# Nanobody variants against a Cucumis protease inhibitor

The target is a protease inhibitor protein from Cucumis.

Target sequence: MAEESAQRKTRWPELVFVNFCTAARIIEKENPDVKAIKILVDSPRIQNFDISRVWVDCNIEERVVKVPSVG

Starting nanobody, numbered sequentially rather than by an antibody scheme: EVQLVESGGGLVQPGGSLRLSCAASGFTVYDYTMSWVRQAPGKGLEWVAVIPAGIDIADYVDSVKGRFTISRDNAKKSLYLQMNSLRAEDTAVYYCARVDYDEDTDDGGYTLVRGQGTLVTVSS

Backbone model:
Amino acid sequence: MAEESAQRKTRWPELVFVNFCTAARIIEKENPDVKAIKILVDSPRIQNFDISRVWVDCNIEERVVKVPSVG
Amino acid sequence: EVQLVESGGGLVQPGGSLRLSCAASGFTVYDYTMSWVRQAPGKGLEWVAVIPAGIDIADYVDSVKGRFTISRDNAKKSLYLQMNSLRAEDTAVYYCARVDYDEDTDDGGYTLVRGQGTLVTVSS
Repeated sequence: MAEESAQRKTRWPELVFVNFCTAARIIEKENPDVKAIKILVDSPRIQNFDISRVWVDCNIEERVVKVPSVG
Repeated sequence: EVQLVESGGGLVQPGGSLRLSCAASGFTVYDYTMSWVRQAPGKGLEWVAVIPAGIDIADYVDSVKGRFTISRDNAKKSLYLQMNSLRAEDTAVYYCARVDYDEDTDDGGYTLVRGQGTLVTVSS
């Protein structure tokens, strides 16, 4: 039984304060259709919606500082 | 109704150990990302350790790795910080914190719910 198309996880509130590498591994394992992309908080980014992308907002110490979500 | 009460702080010599406790009420500790943060005299808050909701993977600021251990006991509604090999620079007020996020907005922001803190002084 591998039908997951209607129930892909799109938000990871539990990963705030986690190191980027650990967070990215969890995100991509739990939703294999996305790529977790590190970005410095409050920095400019591409504004399109992308269902295969998760921006992971980090501080300079690479700690997650906002809830990662698809988009 | 949500309350966090820190305890276990005190005066200790360099190289010593302390175990901090955080009594939580009004919520299930395992269901929330929990953290320890600290504030040294005259400084801002520094993140120390985190244990994510529902996951037994802890993470630490580099300066305490290998010396501090965060843990939780859901049956006792408690969060702990075991602090070993203490140094003078660890002197601070330590706060237990629950990470809250605003489900009514799309900004991904969060706030911290914390207690009043417990003072740790590391001095020769």

Nothing here is measured: all structures and effects on binding are a model's predictions.

## 1. Y101V

What happens when Y101V puts a small, branched side chain in the binder's CDR3?

Result: The edit is predicted to be advantageous. Tyr101 lies against the target's Pro13 and Val67; valine keeps both and also reaches Val16. Elsewhere, binder Val37 meets target Phe17, binder Trp47 hydrogen-bonds to that residue's backbone, and binder Asp59 hydrogen-bonds to target Thr22. The smaller side chain may let the whole face settle closer. This design becomes the parent sequence.

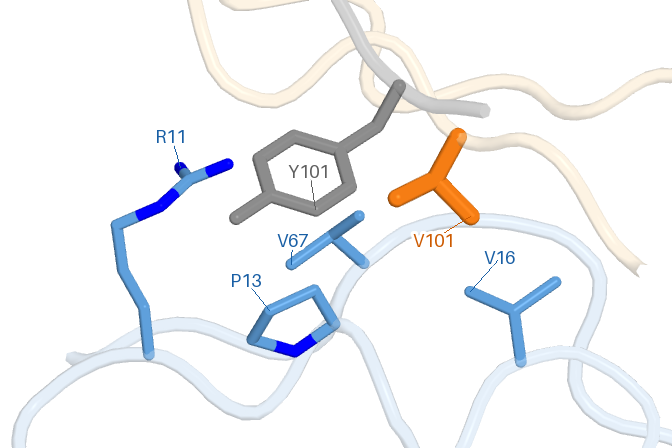
Y101V beside target Arg11, Pro13, Val16 and Val67, with the old side chain gray, the new one orange and target residues blue. Here and below, any dashes link polar atoms that lie close in one sampled model; the text follows the consensus of the predictions, so the two can differ.

## 2. D59N

How does the design fare when D59N removes a negative charge from CDR2?

Result: It is less likely to bind, by the model. Like aspartate, asparagine touches target Asn19 and hydrogen-bonds to its backbone and to Thr22. However, the distant backbone hydrogen bond between binder Gly108 and target Val67 disappears. That loss may matter, though the local contacts do not explain it. Asp59 stays.

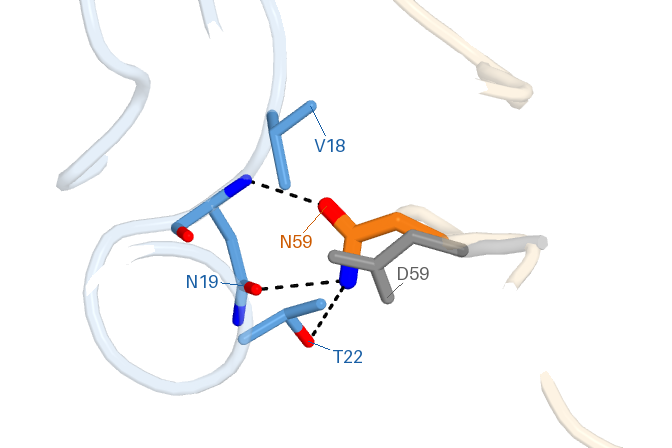
D59N with target Val18, Asn19 and Thr22.

## 3. V50F/G108L

What does V50F/G108L do by adding hydrophobic bulk to CDR2 and CDR3?

Result: The pair is predicted to be severely damaging. In the parent sequence, Val50 rests on target Phe17 and Val18, while Gly108 bonds backbone to backbone with target Val67. The model cannot place the edited binder reliably. Crowding at either site is plausible, but neither edit can be singled out, and both are dropped.

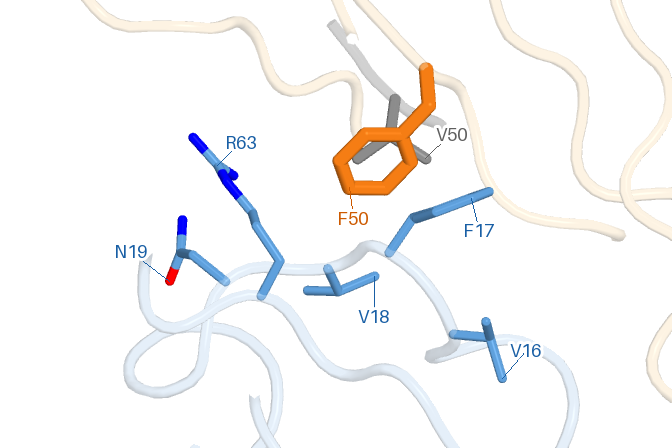
V50F among target Val16, Phe17, Val18, Asn19 and Arg63.

## 4. T33R/G108W

What follows from T33R/G108W, with arginine in CDR1 and tryptophan in CDR3?

Result: These edits are expected to hurt greatly. Binder Thr33 and Gly108 normally hydrogen-bond to the target backbone at Glu14 and Val67, respectively. Such close approaches probably leave little room for large side chains, although no trustworthy complex emerges to show which edit is responsible. The parent sequence stands.

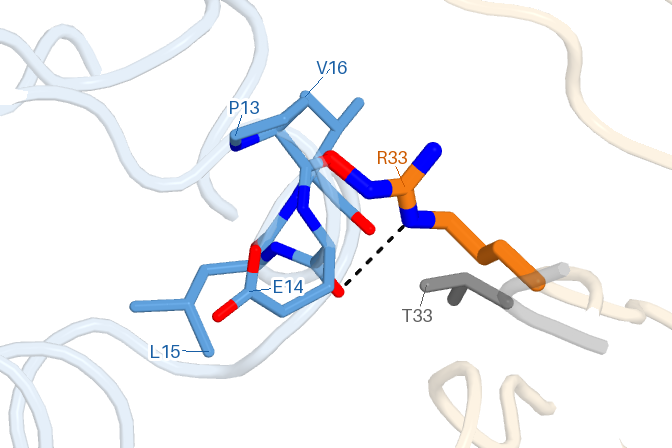
T33R beside target Pro13, Glu14, Leu15 and Val16.

## 5. A53H

Does A53H, which puts a ring in place of a CDR2 methyl group, change the outlook?

Result: The edit is predicted to be strongly deleterious. Ala53 only grazes target Glu14, whereas histidine makes fuller contact with it. The contacts do not explain the decline, but they show that touching more of the target need not improve a design. Alanine is retained.

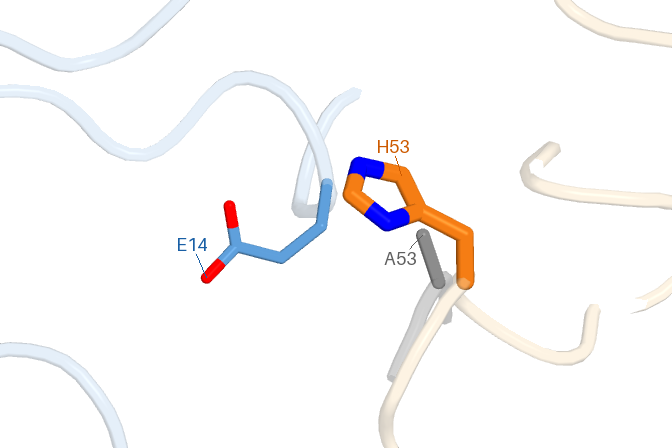
A53H next to target Glu14.

## 6. V50Q/Y110F

What is the effect of V50Q/Y110F, which adds an amide to CDR2 and removes a hydroxyl from CDR3?

Result: By the model, this design is far less likely to bind, and it is set aside. In the parent sequence, Val50 and Tyr110 both touch target Phe17, with Tyr110 also covering target Val16 and Val65. The variant has no dependable binding geometry. Burying polar glutamine on this greasy patch could be costly, but the lost hydroxyl may also contribute.

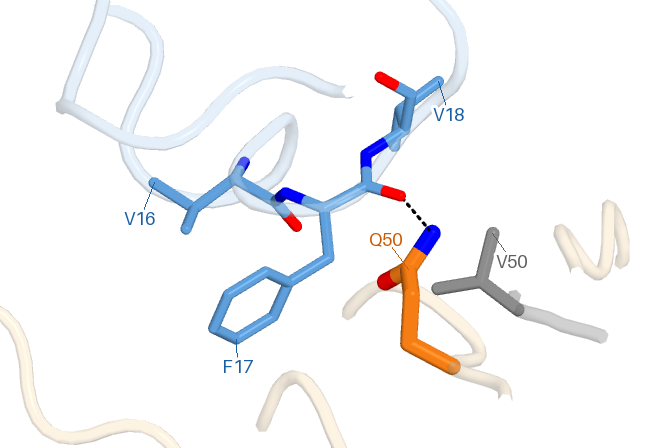
V50Q with target Val16, Phe17 and Val18.

## 7. V50L/D107Q

How does V50L/D107Q, lengthening a CDR2 side chain and neutralizing one in CDR3, compare with the parent sequence?

Result: The combination is predicted to be very harmful and is not kept. Glutamine lacks the charge behind binder Asp107's salt bridge to target Lys66, and leucine may fit less neatly than valine against target Phe17 and Val18. The modelled complex is too uncertain to confirm either explanation.

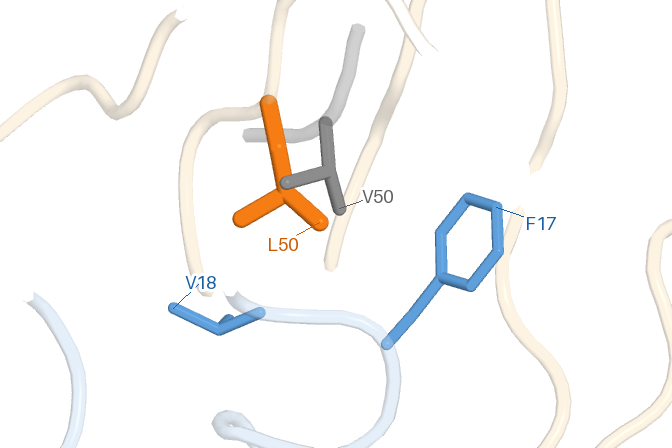
V50L beside target Phe17 and Val18.

## 8. I57F

What comes of making a CDR2 side chain aromatic with I57F?

Result: The edit is expected to hurt. Binder Ile57 leans on Ile26 in a target helix, while phenylalanine contacts Thr22, one turn away. Trading a hydrophobic partner for a smaller, more polar one probably gives a poorer fit. Ile57 remains.

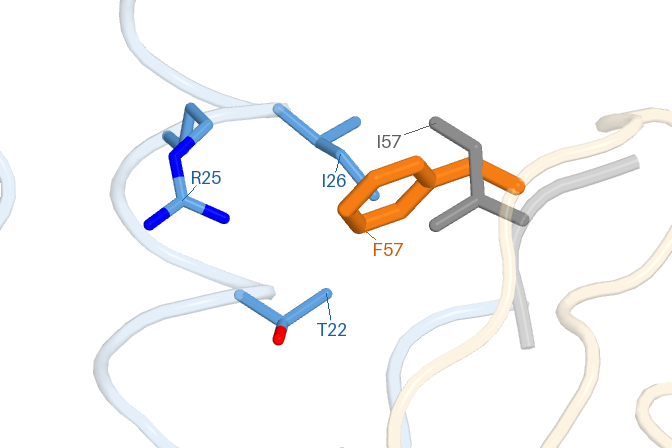
I57F alongside target Thr22, Arg25 and Ile26.

## 9. A53L/Y110F

How does the binder respond to A53L/Y110F, with leucine in CDR2 and phenylalanine in CDR3?

Result: The pair is predicted to be highly deleterious and is discarded. In the parent sequence, Ala53 brushes target Glu14, and Tyr110 covers target Val16, Phe17 and Val65. The new contacts cannot be assigned with confidence. A53H suggests that bulk at position 53 is unwelcome, but Y110F may share the blame.

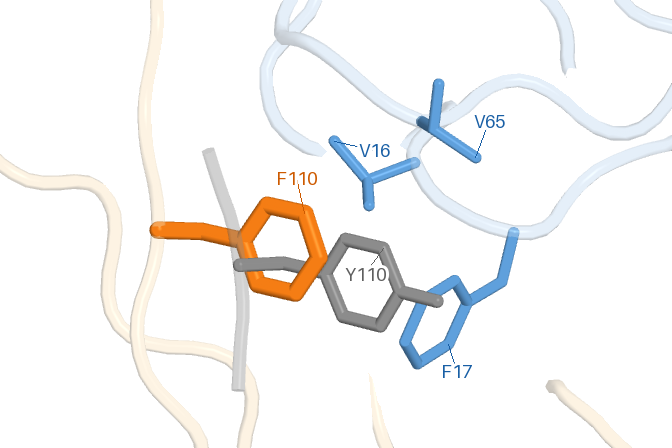
Y110F with target Val16, Phe17 and Val65.

## 10. S35M/Y110I

What if S35M/Y110I places methionine in CDR1 and isoleucine in CDR3?

Result: Binding becomes much less likely, by the model. Binder Ser35 and Tyr110 both border target Phe17, so enlarging one and shrinking the other may distort the pocket around that ring. With no credible placement of the binder, this remains an inference. Neither edit carries forward.

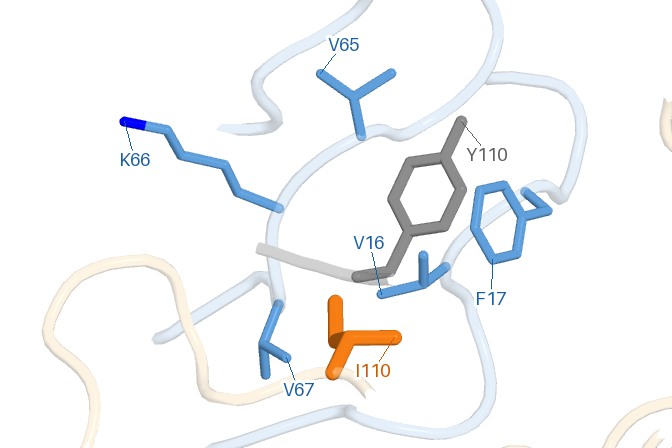
Y110I among target Val16, Phe17, Val65, Lys66 and Val67.

## 11. T33N

Does exchanging one small polar CDR1 residue for another, as T33N does, matter?

Result: The exchange is predicted to be severely damaging. Binder Thr33 hydrogen-bonds to the backbone of target Glu14, and with asparagine the model finds no convincing complex. Asparagine can also donate hydrogen bonds, but its different reach and shape may not suit this one. Threonine stays.

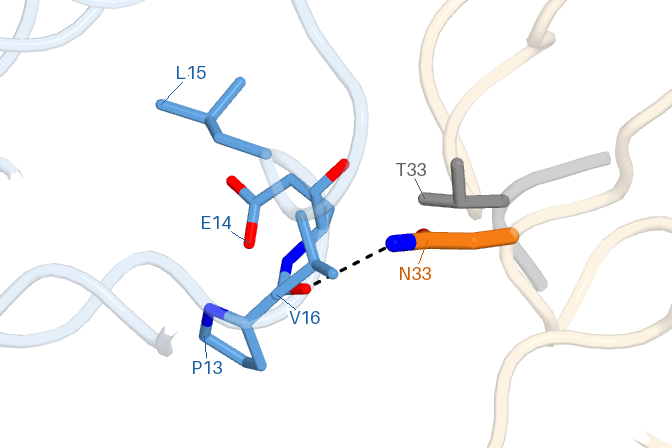
T33N near target Pro13, Glu14, Leu15 and Val16.

## 12. I55H/D107E

Where does I55H/D107E, with histidine in CDR2 and a longer acid in CDR3, leave the design?

Result: The pair is predicted to be neutral. His55 keeps isoleucine's contact with target Ile26, adds one with Glu14 and hydrogen-bonds to Glu30. Meanwhile, binder Glu107 loses aspartate's salt bridge to target Lys66 and finds no lasting partner. Gain and loss may cancel, and the parent sequence is unchanged.

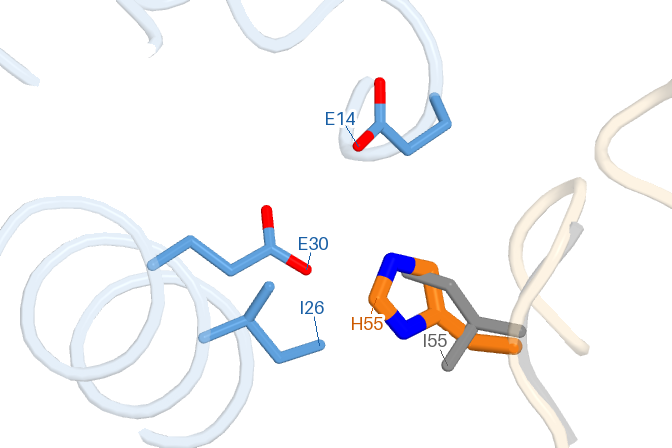
I55H with target Glu14, Ile26 and Glu30.

## 13. Y110I

What does the CDR3 edit Y110I do on its own?

Result: It is expected to hurt badly. Tyrosine spans target Val16, Phe17 and Val65, whereas isoleucine reaches only Val16. The hydrogen bonds from binder Trp47 and Gly108 to the target backbone also vanish. The broad ring, which is retained, appears both to cover the patch and to steady the surrounding interface.

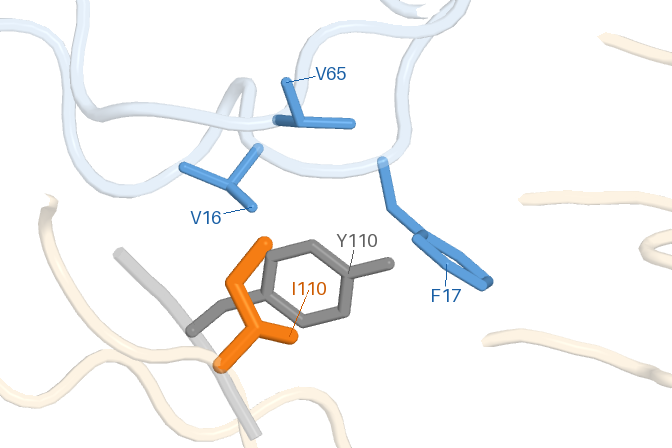
Y110I beside target Val16, Phe17 and Val65.

## 14. V99A

What is the consequence of trimming a CDR3 side chain with V99A?

Result: The edit is predicted to be very harmful. Binder Val99 touches target Val16 and Phe17, but alanine keeps only Phe17. Binder Val101 also loses touch with target Val16, and binder Trp47 loses its hydrogen bond to target Phe17. Valine probably fills space that supports its neighbors, and it stays.

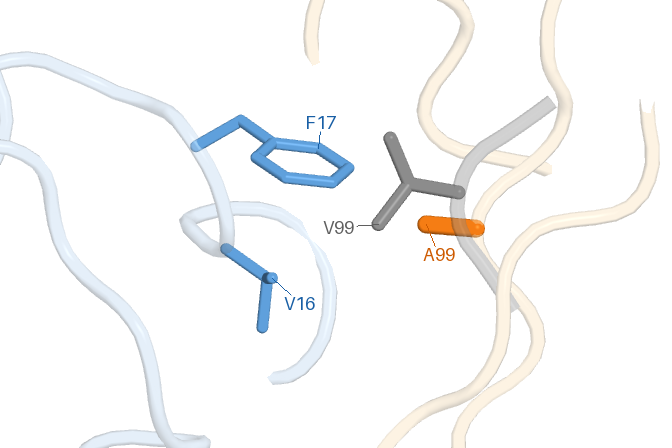
V99A next to target Val16 and Phe17.

## 15. I55K/D107S

How does I55K/D107S fare, adding a positive charge to CDR2 and removing a negative one from CDR3?

Result: The pair is predicted to be beneficial. Lys55 preserves isoleucine's contact with target Ile26 and forms salt bridges with Glu14 and Glu30, despite the like charge of target Lys9 nearby. Ser107 gives up the bridge to target Lys66 and has no stable contact, while binder Asp59 now nestles against target Thr22. The new salt bridges are a plausible cause, though neither edit is tested alone. Both enter the parent sequence.

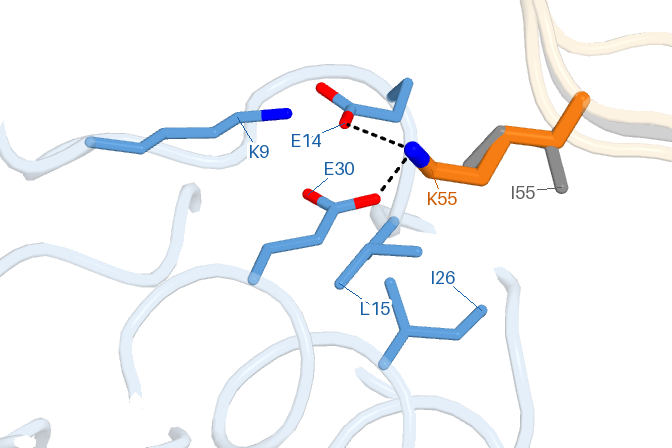
I55K among target Lys9, Glu14, Leu15, Ile26 and Glu30.

## 16. V50L/E103I

What happens when V50L/E103I puts leucine in CDR2 and isoleucine in CDR3?

Result: The design is far less likely to bind, by the model. Leu50 touches target Phe17 and Val18 just as valine does, but Ile103 only skims target Arg11, where glutamate forms a salt bridge. Losing that charge pair may be costly, yet V50L also appears in design 7, so a poor leucine fit remains possible. Both edits are dropped.

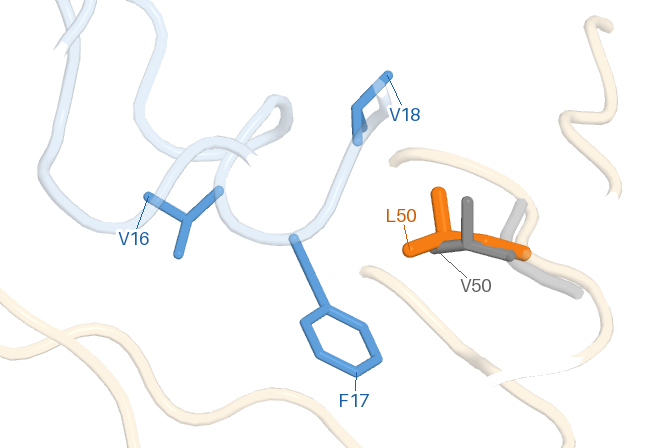
V50L with target Val16, Phe17 and Val18.

## 17. P52I/T105L

What does P52I/T105L do by replacing a CDR2 proline and a CDR3 threonine?

Result: These edits are predicted to be helpful, and both are kept. In the parent sequence, Pro52 contacts target Glu14 and Leu15; isoleucine extends that reach to Val18. Binder position 105 has no persistent target contact before or after. Binder Val50 loses target Phe17, and binder Asp59 loses its bond to the target's Asn19 backbone and its close fit against Thr22. Better hydrophobic coverage by Ile52 may outweigh these losses, but an indirect effect of Leu105 cannot be excluded.

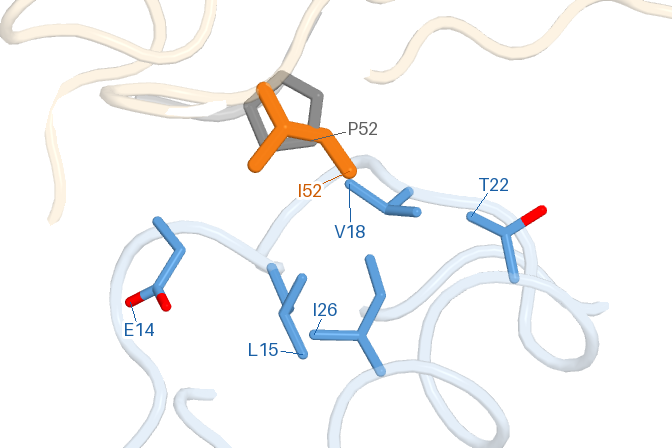
P52I beside target Glu14, Leu15, Val18, Thr22 and Ile26.

## What this target wants from a binder

The best design overall carries P52I/I55K/Y101V/T105L/D107S. By the model, it is far more likely to bind than the start, and its interface is predicted with confidence.

Final sequence: EVQLVESGGGLVQPGGSLRLSCAASGFTVYDYTMSWVRQAPGKGLEWVAVIIAGKDIADYVDSVKGRFTISRDNAKKSLYLQMNSLRAEDTAVYYCARVDVDEDLDSGGYTLVRGQGTLVTVSS

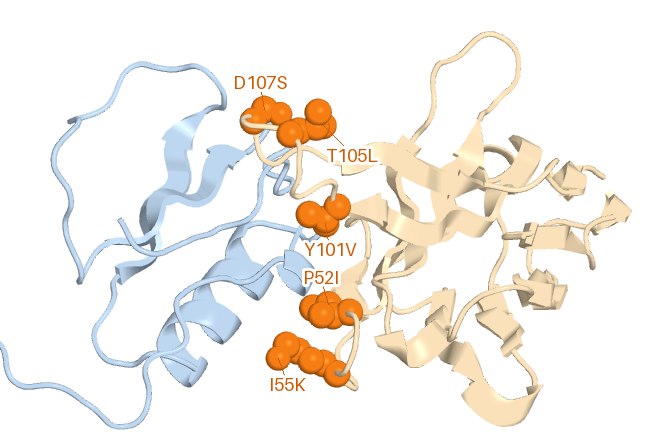
The whole final complex, with the target pale blue, the binder pale orange and side chains that differ from the start as orange spheres.

The predictions favor a closely fitted, mostly hydrophobic surface around target Val16, Phe17 and Val18. Binder Ser35, Val99, Tyr110, Leu112 and the framework residues Val37 and Trp47 surround Phe17, while binder Val50 and Ile52 cover Val18. Size preferences depend on the site: valine is favored over tyrosine at 101 and over alanine at 99, tyrosine over isoleucine at 110, and isoleucine over phenylalanine at 57.

Around this core, the favored binder makes hydrogen bonds through Thr33, Asp59 and the Gly108 backbone. It also matches charges, with Lys55 facing target Glu14 and Glu30, and Glu103 facing target Arg11. The salt bridge from binder position 107 appears dispensable.

The predictions argue against enlarging binder Ala53 and against even the modest swaps T33N and D59N. Larger residues at binder positions 35, 50 and 108 also look risky, although that evidence comes only from paired edits.